User: The target is a bacterial DUF952 domain-containing protein: MIYHDTSAAEWKAAQEKGQYEAASLPLEGFIHASADARQTEGVLQRYFAGQPNLVKLHIDESKLTHELKWELAPSVNEEFPHIYGPINLDAVVKVEPV

The starting nanobody, numbered sequentially along its chain, is: QVQLVESGGALVQPGGSLRLSCAASGFTFSYFSFRWYRQAPGKEREWVAYIDRFEGSTSYEDSVKGRFTISRDDARNTVYLQMNSLKPEDTAVYYCAKMSSSPTDDDFLSWGQGTQVTVSS

Here is the predicted structure of the unmutated complex.
């Protein structure tokens, strides 16, 4: 199980489009995800600080249709899961309000 | 090169209105969400408003709800902050900020130079 924090608006757009695509996908070639609650909370406290209306996507890795790679984020010296393509909606098994 | 240029800051009386603009260049505007921050003298920079890249999705700090409106014009690469019912407490330098697409970047916010808003009786 891996996790992805995003806005409720991003998630609503994904449901309408039929797949989830973060802005990082066209810009970097992959979607940023988190391995566990600790990594997810770090993103919430640092990157999403002060922002309301967030959701946490619970993603079943075994259902992903695109490659998952574990890559070092040098700024925090820790490996994070990166998804090299859109996330199919059936891989999202829970949407949790943050 | 990423550039954000704020304008529209002024001296205004309490109860007045201002519209701030943030002209953006050097990146694909429609891919990004934007925030307004403000910094009063001797205080930490604080979040004011957020606009998602998707239409109609905005959020506001509690003290400005109902008074401030963030908007974007993707055709003009511009973010706006409409400020109504201004109070002396709103006195600050206002900054436009672009969020990086990478939540693990060291510097995930790109800032403009700021525009001064002064509300005094």
């Amino acid at each position: 199980m891996i996790y992805h924090d995003t806005s409720a608006a991003e998630w609503k757009a994904a449901q309408e489009k039929g797949q989830y695509e973060a802005a990082s996908l066209p810009l970097e070639g992959f979607i940023h995800a988190s391995a566990d609650a600790r990594q997810t909370e770090g993103v919430l406290q640092r990157y999403f600080a002060g922002q309301p209306n967030l959701v946490k996507l619970h993603i079943d890795e075994s259902k992903l249709t695109h490659e998952l790679k574990w890559e070092l984020a040098p700024s925090v010296n820790e490996e994070f899961p990166h998804i090299y393509g859109p996330i199919n909606l059936d891989a999202v098994v829970k949407v949790e309000p943050v | 090169q990423v550039q954000l240029v704020e304008s529209g800051g002024a001296l205004v009386q309490p109860g007045g209105s201002l519209r701030l603009s943030c002209a953006a260049s050097g990146f694909t505007f429609s891919y990004f969400s934007f925030r307004w921050y403000r910094q009063a003298p001797g205080k930490e920079r604080e979040w004011v408003a957020y606009i998602d890249r998707f239409e109609g999705s905005t959020s506001y700090e509690d003290s400005v709800k109902g008074r401030f409106t963030i908007s974007r014009d993707d055709a003009r690469n511009t973010v706006y902050l409409q400020m109504n019912s201004l109070k002396p407490e709103d006195t600050a330098v206002y900054y436009c900020a672009k969020m990086s697409s990478s939540p693990t970047d060291d510097d995930f916010l790109s800032w403009g130079q700021g525009t001064q808003v002064t509300v005094s009786s």

Reply: All the structures and binding outcomes here are computational predictions, and none has been measured.

User: What happens with M99I and P103Y in the binder's CDR3?

Reply: Predicted binding is far weaker. In the starting design, M99 rests against target Y47, while P103 nestles among target H32, V43 and Y47 and hydrogen-bonds through its backbone to R46. The mutant has no reliable pose, so neither replacement can be singled out. The starting design remains the current lead.

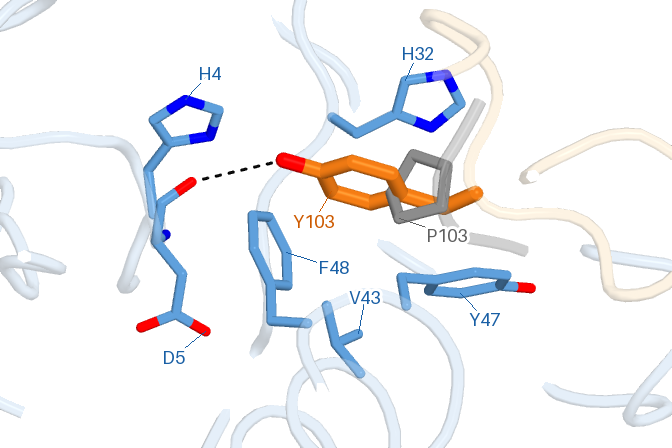
P103Y is shown near target H32, V43, Y47 and F48, with the old side chain gray, the new one orange and target residues blue. Throughout, dashed lines are the polar contacts of just the one model drawn; only those that persist from model to model count as bonds in the text.

User: What about S101N with P103M, in the same loop?

Reply: The calculation strongly disfavors this pair, and it is dropped. S101 normally touches target A23 and S24 and hydrogen-bonds to E28. Losing the rigid proline may unsettle the loop, but without a dependable pose that is only an inference.

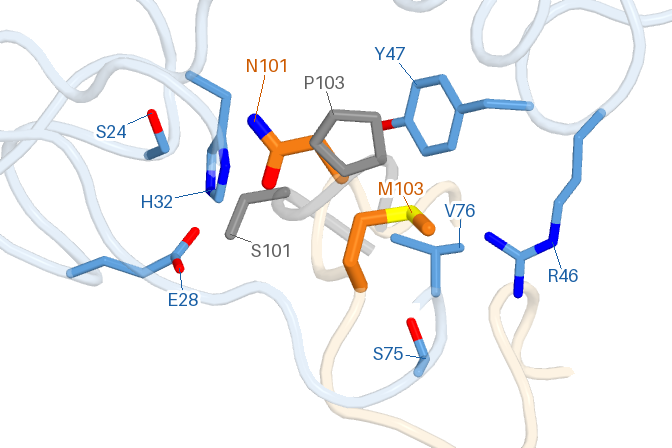
S101N and P103M are overlaid on the earlier pose, near target S24, E28, H32 and Y47.

User: And S101L with T104E?

Reply: This mutant is favored and becomes the current lead. L101 gives up serine's hydrogen bond to target E28, but keeps A23 and S24, reaches the nonpolar L27 and adds a backbone hydrogen bond to H32. T104 lies against target A73 and F80, its backbone bonded to S75. E104 keeps F80, hydrogen-bonds to target H32 and H82, and bonds through its backbone to R46.

Leucine plausibly suits the nonpolar patch and a carboxylate the histidines, though their contributions cannot be separated. Among other shifts, binder D106 gains a salt bridge to target R46, while binder D52 loses target S7 and A9.

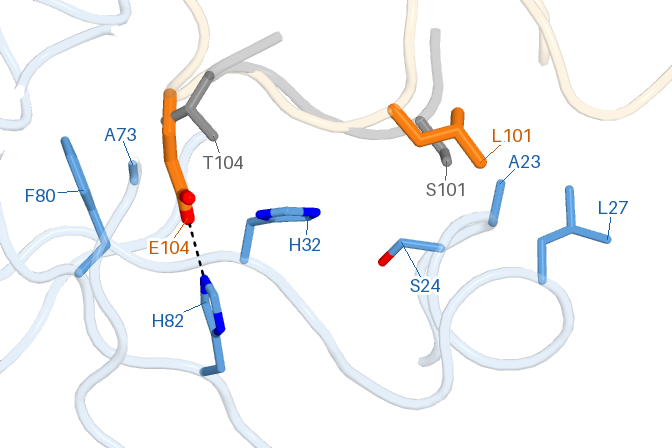
S101L and T104E appear with target A23, S24, L27, H32, F80 and H82.

User: How does Y50R in CDR2 fare alongside S102T in CDR3?

Reply: Predicted binding is essentially unchanged, so the current lead stays. Arginine, like tyrosine, lies against target Q51 and hydrogen-bonds to it, which may explain the tolerance. S102 only grazes target E28, H32 and Y47. Threonine sits more firmly against H32, with no net benefit for the pair.

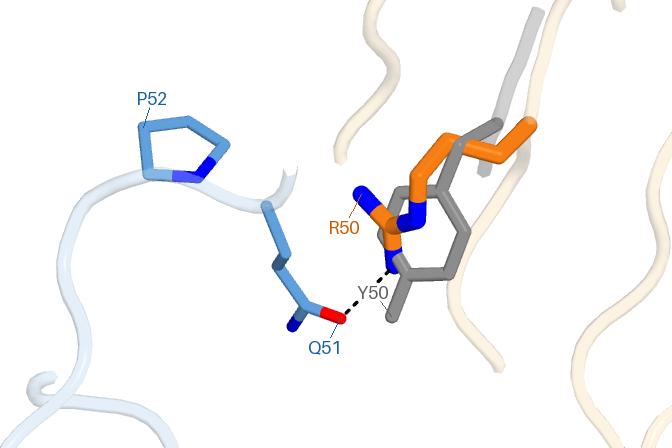
Y50R is shown beside target Q51 and P52.

User: What do Y31L in CDR1 and P103S do together?

Reply: They weaken predicted binding and are not kept. The Y31 ring spans target A23, P26 and L27, whereas leucine reaches only L27. Serine at 103 retains target Y47 but loses H32, V43 and the backbone bond to R46. Both replacements cover less of the target, so either could be responsible.

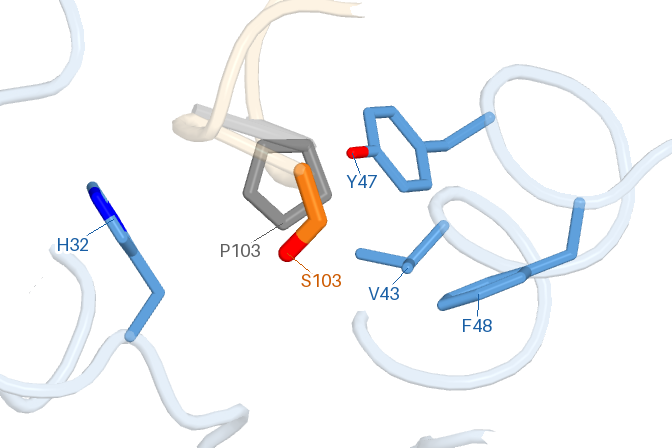
P103S is drawn with target H32, V43, Y47 and F48.

User: What about R35Q in CDR1 with E104K?

Reply: This combination is heavily disfavored, and the current lead stands. R35 donates hydrogen bonds to the target backbone at Y47 and A49, which the shorter glutamine may not reach. Lysine reverses the charge at 104 and cannot accept hydrogen bonds from target H32 and H82. Both explanations are tentative, since the mutant cannot be placed with confidence.

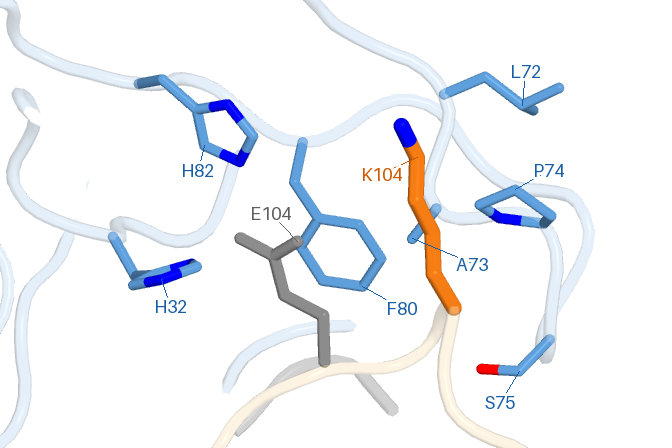
E104K is superimposed on the earlier pose, beside target H32, F80 and H82.

User: How does R53N in CDR2 do alone?

Reply: Predicted binding is stronger, making this the current lead. R53 forms a salt bridge with target E10 and touches A23, while asparagine merely brushes A23. The contacts do not explain the gain, but the result shows that a modelled salt bridge need not be worth keeping.

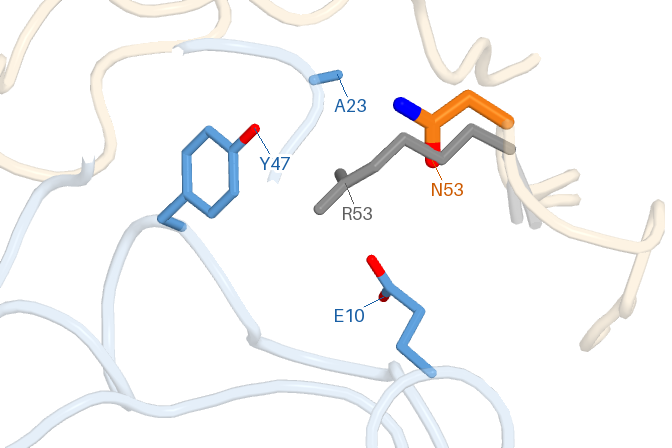
R53N appears near target E10, A23 and Y47.

User: And E55Y in CDR2 with D105E in CDR3?

Reply: The calculation is indifferent, and neither is carried forward. E55 hardly reaches target A9, and D105 skims target R46 and S75. Y55 settles against A9, while the longer E105 contacts target A73 and hydrogen-bonds to S75. However, binder P103 loses its backbone bond to target R46, and binder E104 fits less closely against target H82. The gains and losses may cancel.

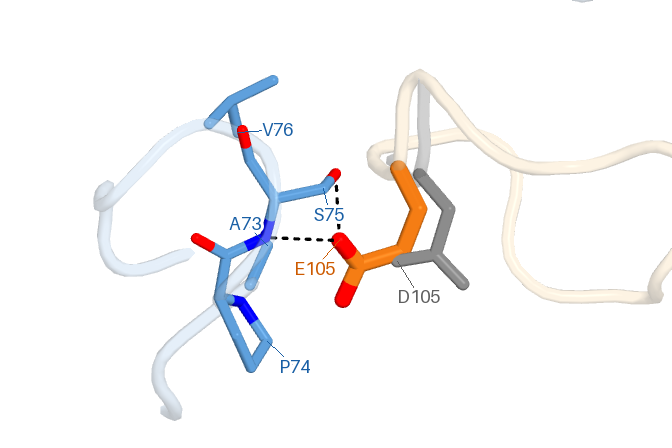
D105E is shown with target A73, P74, S75 and V76.

User: What does Y50L do?

Reply: Predicted binding stays about level, and the current lead keeps its tyrosine. Leucine still touches target Q51 but cannot hydrogen-bond through its side chain, and binder S59 loses its bond to the backbone of target G50. These bonds appear to contribute little, so contact with Q51 may be enough at position 50.

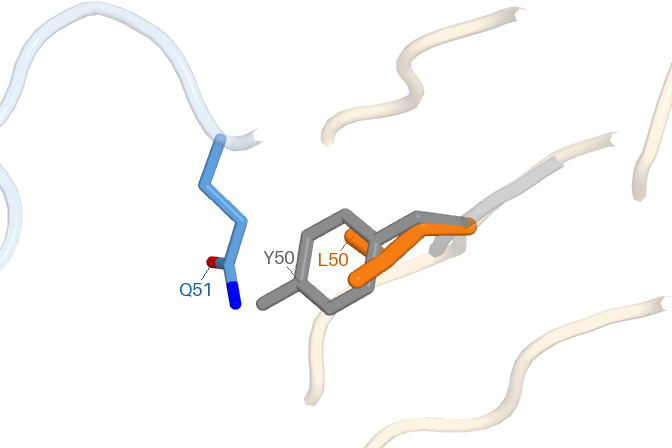
Y50L is drawn next to target Q51.

User: What about the binder replacements N53Y and D106K?

Reply: The calculation favors this mutant, which becomes the current lead. Where asparagine scarcely meets target A23, tyrosine lies against both A23 and E10 and hydrogen-bonds to E10. K106 preserves aspartate's backbone bond to target S75 and adds contact with V76, although binder P103 loses its backbone bond to target R46. The aromatic ring and lysine's long hydrocarbon stem may both help by covering more surface, but neither is tested alone.

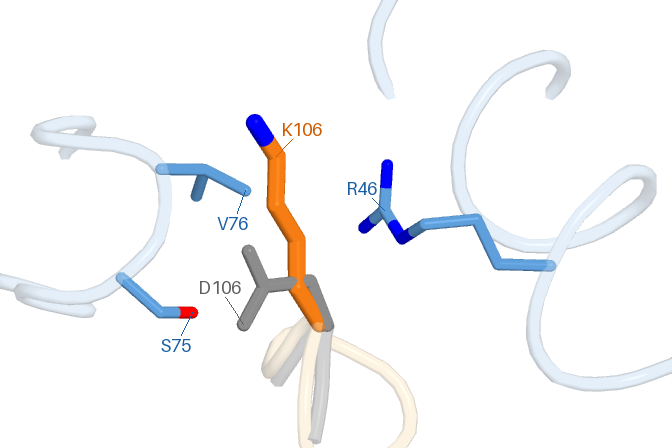
D106K appears alongside target R46, S75 and V76.

User: How does E55D compare?

Reply: It makes no appreciable difference to predicted binding and is not adopted. In the current lead E55 touches target A9, and aspartate does the same. With charge and contact preserved, the shorter side chain seems to matter little.

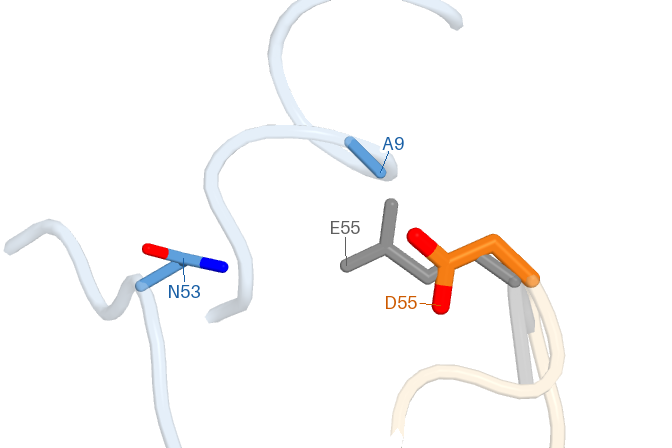
E55D is shown near the target's A9 and N53.

User: And D105V?

Reply: Predicted binding is weaker, so D105 stays. Aspartate has only glancing contact with target R46, A73 and S75, and valine only with S75. Nearby, binder L101 loses its backbone bond to target H32 and binder P103 loses contact with target F48, while binder E104 gains a backbone bond to target S75. The branched, nonpolar valine may therefore act indirectly, by changing how the loop sits.

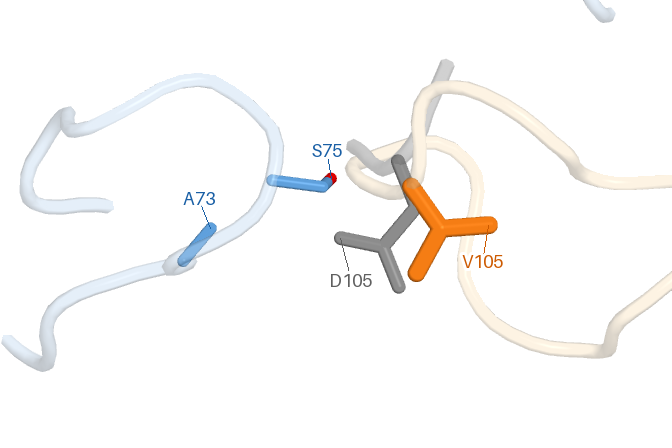
D105V is drawn beside target A73 and S75.

User: What happens when P103Y is paired with E104D?

Reply: The pair is disfavored, leaving the current lead in place. Y103 keeps proline's contacts with target H32, V43, Y47 and F48, and adds hydrogen bonds to H4 and the backbone of D5 and H32. D104 still hydrogen-bonds to target H32 and H82 but no longer fits snugly against H82. The contacts alone do not account for the result. Accommodating a bulky ring or shortening the acid may cost more than the new bonds return.

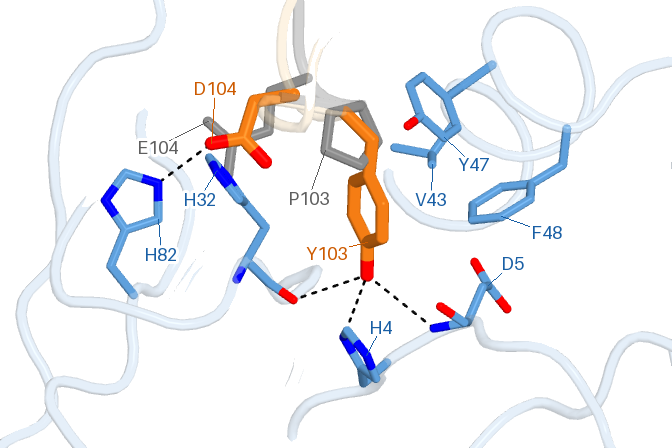
P103Y and E104D appear among target H4, D5, H32, Y47 and H82.

User: What about S100Y with P103I, both in CDR3?

Reply: This mutant has weaker predicted binding and is set aside. The backbone of S100 hydrogen-bonds to target Y47, whereas Y100 finds no consistent partner. I103 keeps target V43 and reaches F80, but loses H32, Y47 and F48. Binder L101 also loses its backbone bond to target H32, suggesting that one or both replacements shift the loop.

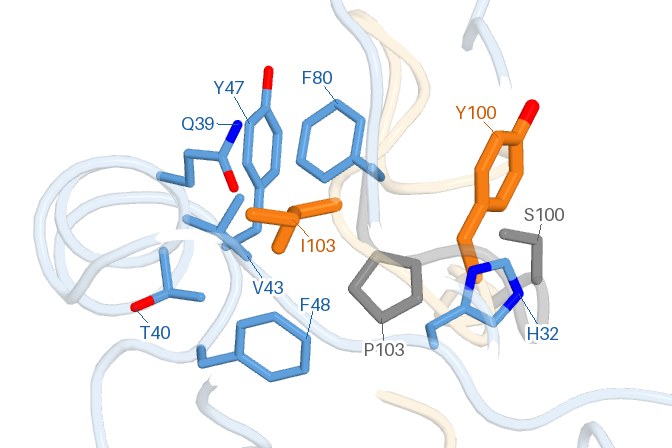
S100Y and P103I are shown with target H32, V43, Y47, F48 and F80.

User: How do E104M and K106Y fare?

Reply: Predicted binding is much weaker, and both are discarded. Methionine retains target F80 but loses glutamate's hydrogen bonds to H32 and H82 and its backbone bond to R46. Y106 only skirts target R46, S75 and V76, giving up lysine's backbone bond to S75 and close contact with V76. Losing the histidine bonds is a plausible cause, though position 106 may share responsibility.

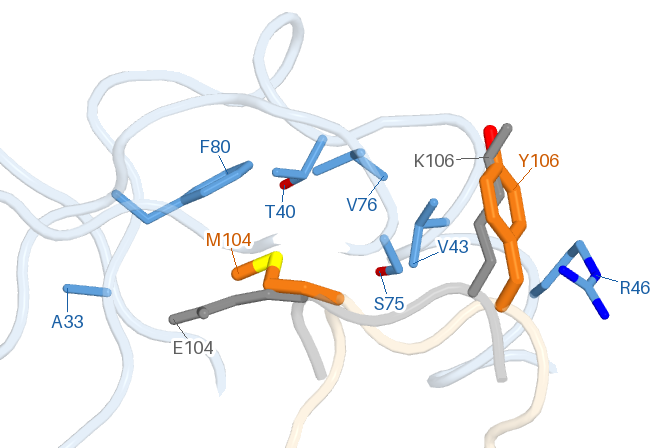
E104M and K106Y are drawn near target R46, S75, V76 and F80.

User: What does F108G in CDR3 do?

Reply: It is strongly disfavored by the calculation, so F108 stays. The phenylalanine ring lies against target R46 and Y47, and with glycine no credible pose emerges. This lone replacement suggests that the ring matters, whether by covering those residues, supporting the loop, or both.

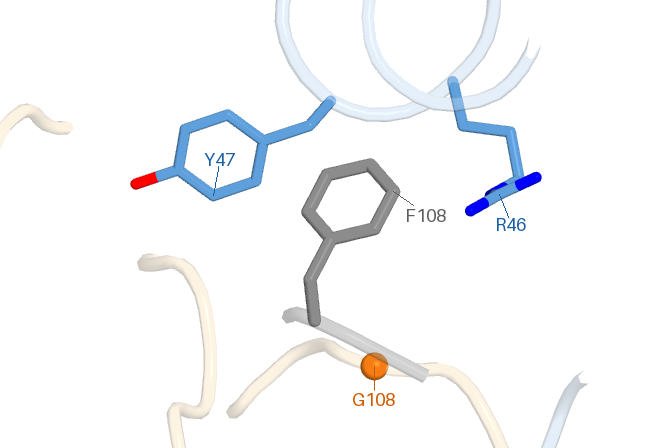
F108G is laid over the earlier pose, next to target R46 and Y47.

User: Which design ranks highest overall?

Reply: It is the current lead, which differs from the start by R53Y, S101L, T104E and D106K. Its predicted binding is far stronger than the starting design's, and its interface is modelled with confidence.

Its sequence is: QVQLVESGGALVQPGGSLRLSCAASGFTFSYFSFRWYRQAPGKEREWVAYIDYFEGSTSYEDSVKGRFTISRDDARNTVYLQMNSLKPEDTAVYYCAKMSLSPEDKDFLSWGQGTQVTVSS

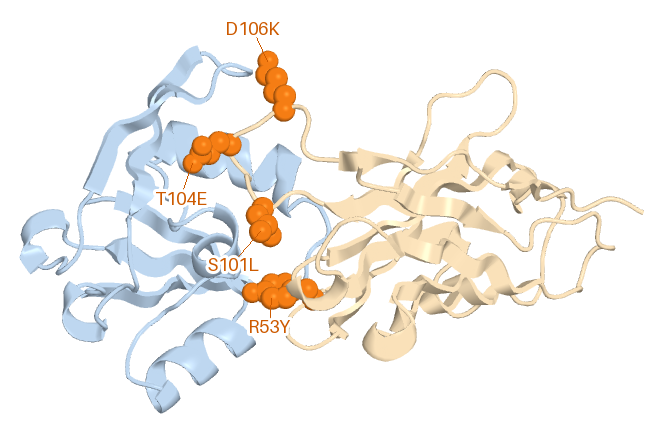
The whole final complex shows the target in pale blue and the binder in pale orange, with side chains that differ from the start as orange spheres.

User: What does this target want from a binder?

Reply: The predictions favor an interface centered on CDR3. They point to leucine at 101 against target A23, S24 and L27, proline at 103 among target H32, V43, Y47 and F48, and glutamate at 104 bonding to target H32 and H82. They also favor phenylalanine at 108 over target R46 and Y47, and lysine at 106 alongside target V76. Except for F108, these preferences rest on paired replacements.

Around that core, the favored design has binder Y31 across target A23, P26 and L27, binder R35 donating hydrogen bonds to the target backbone, and neutral, aromatic binder Y53 beside target E10. Binder positions 50 and 55 look permissive.

The calculations argue against replacing P103, putting a positive or nonpolar residue at 104, introducing valine at 105 or removing the ring at 108. They appear to reward the fit of CDR3 more consistently than extra hydrogen bonds or salt bridges.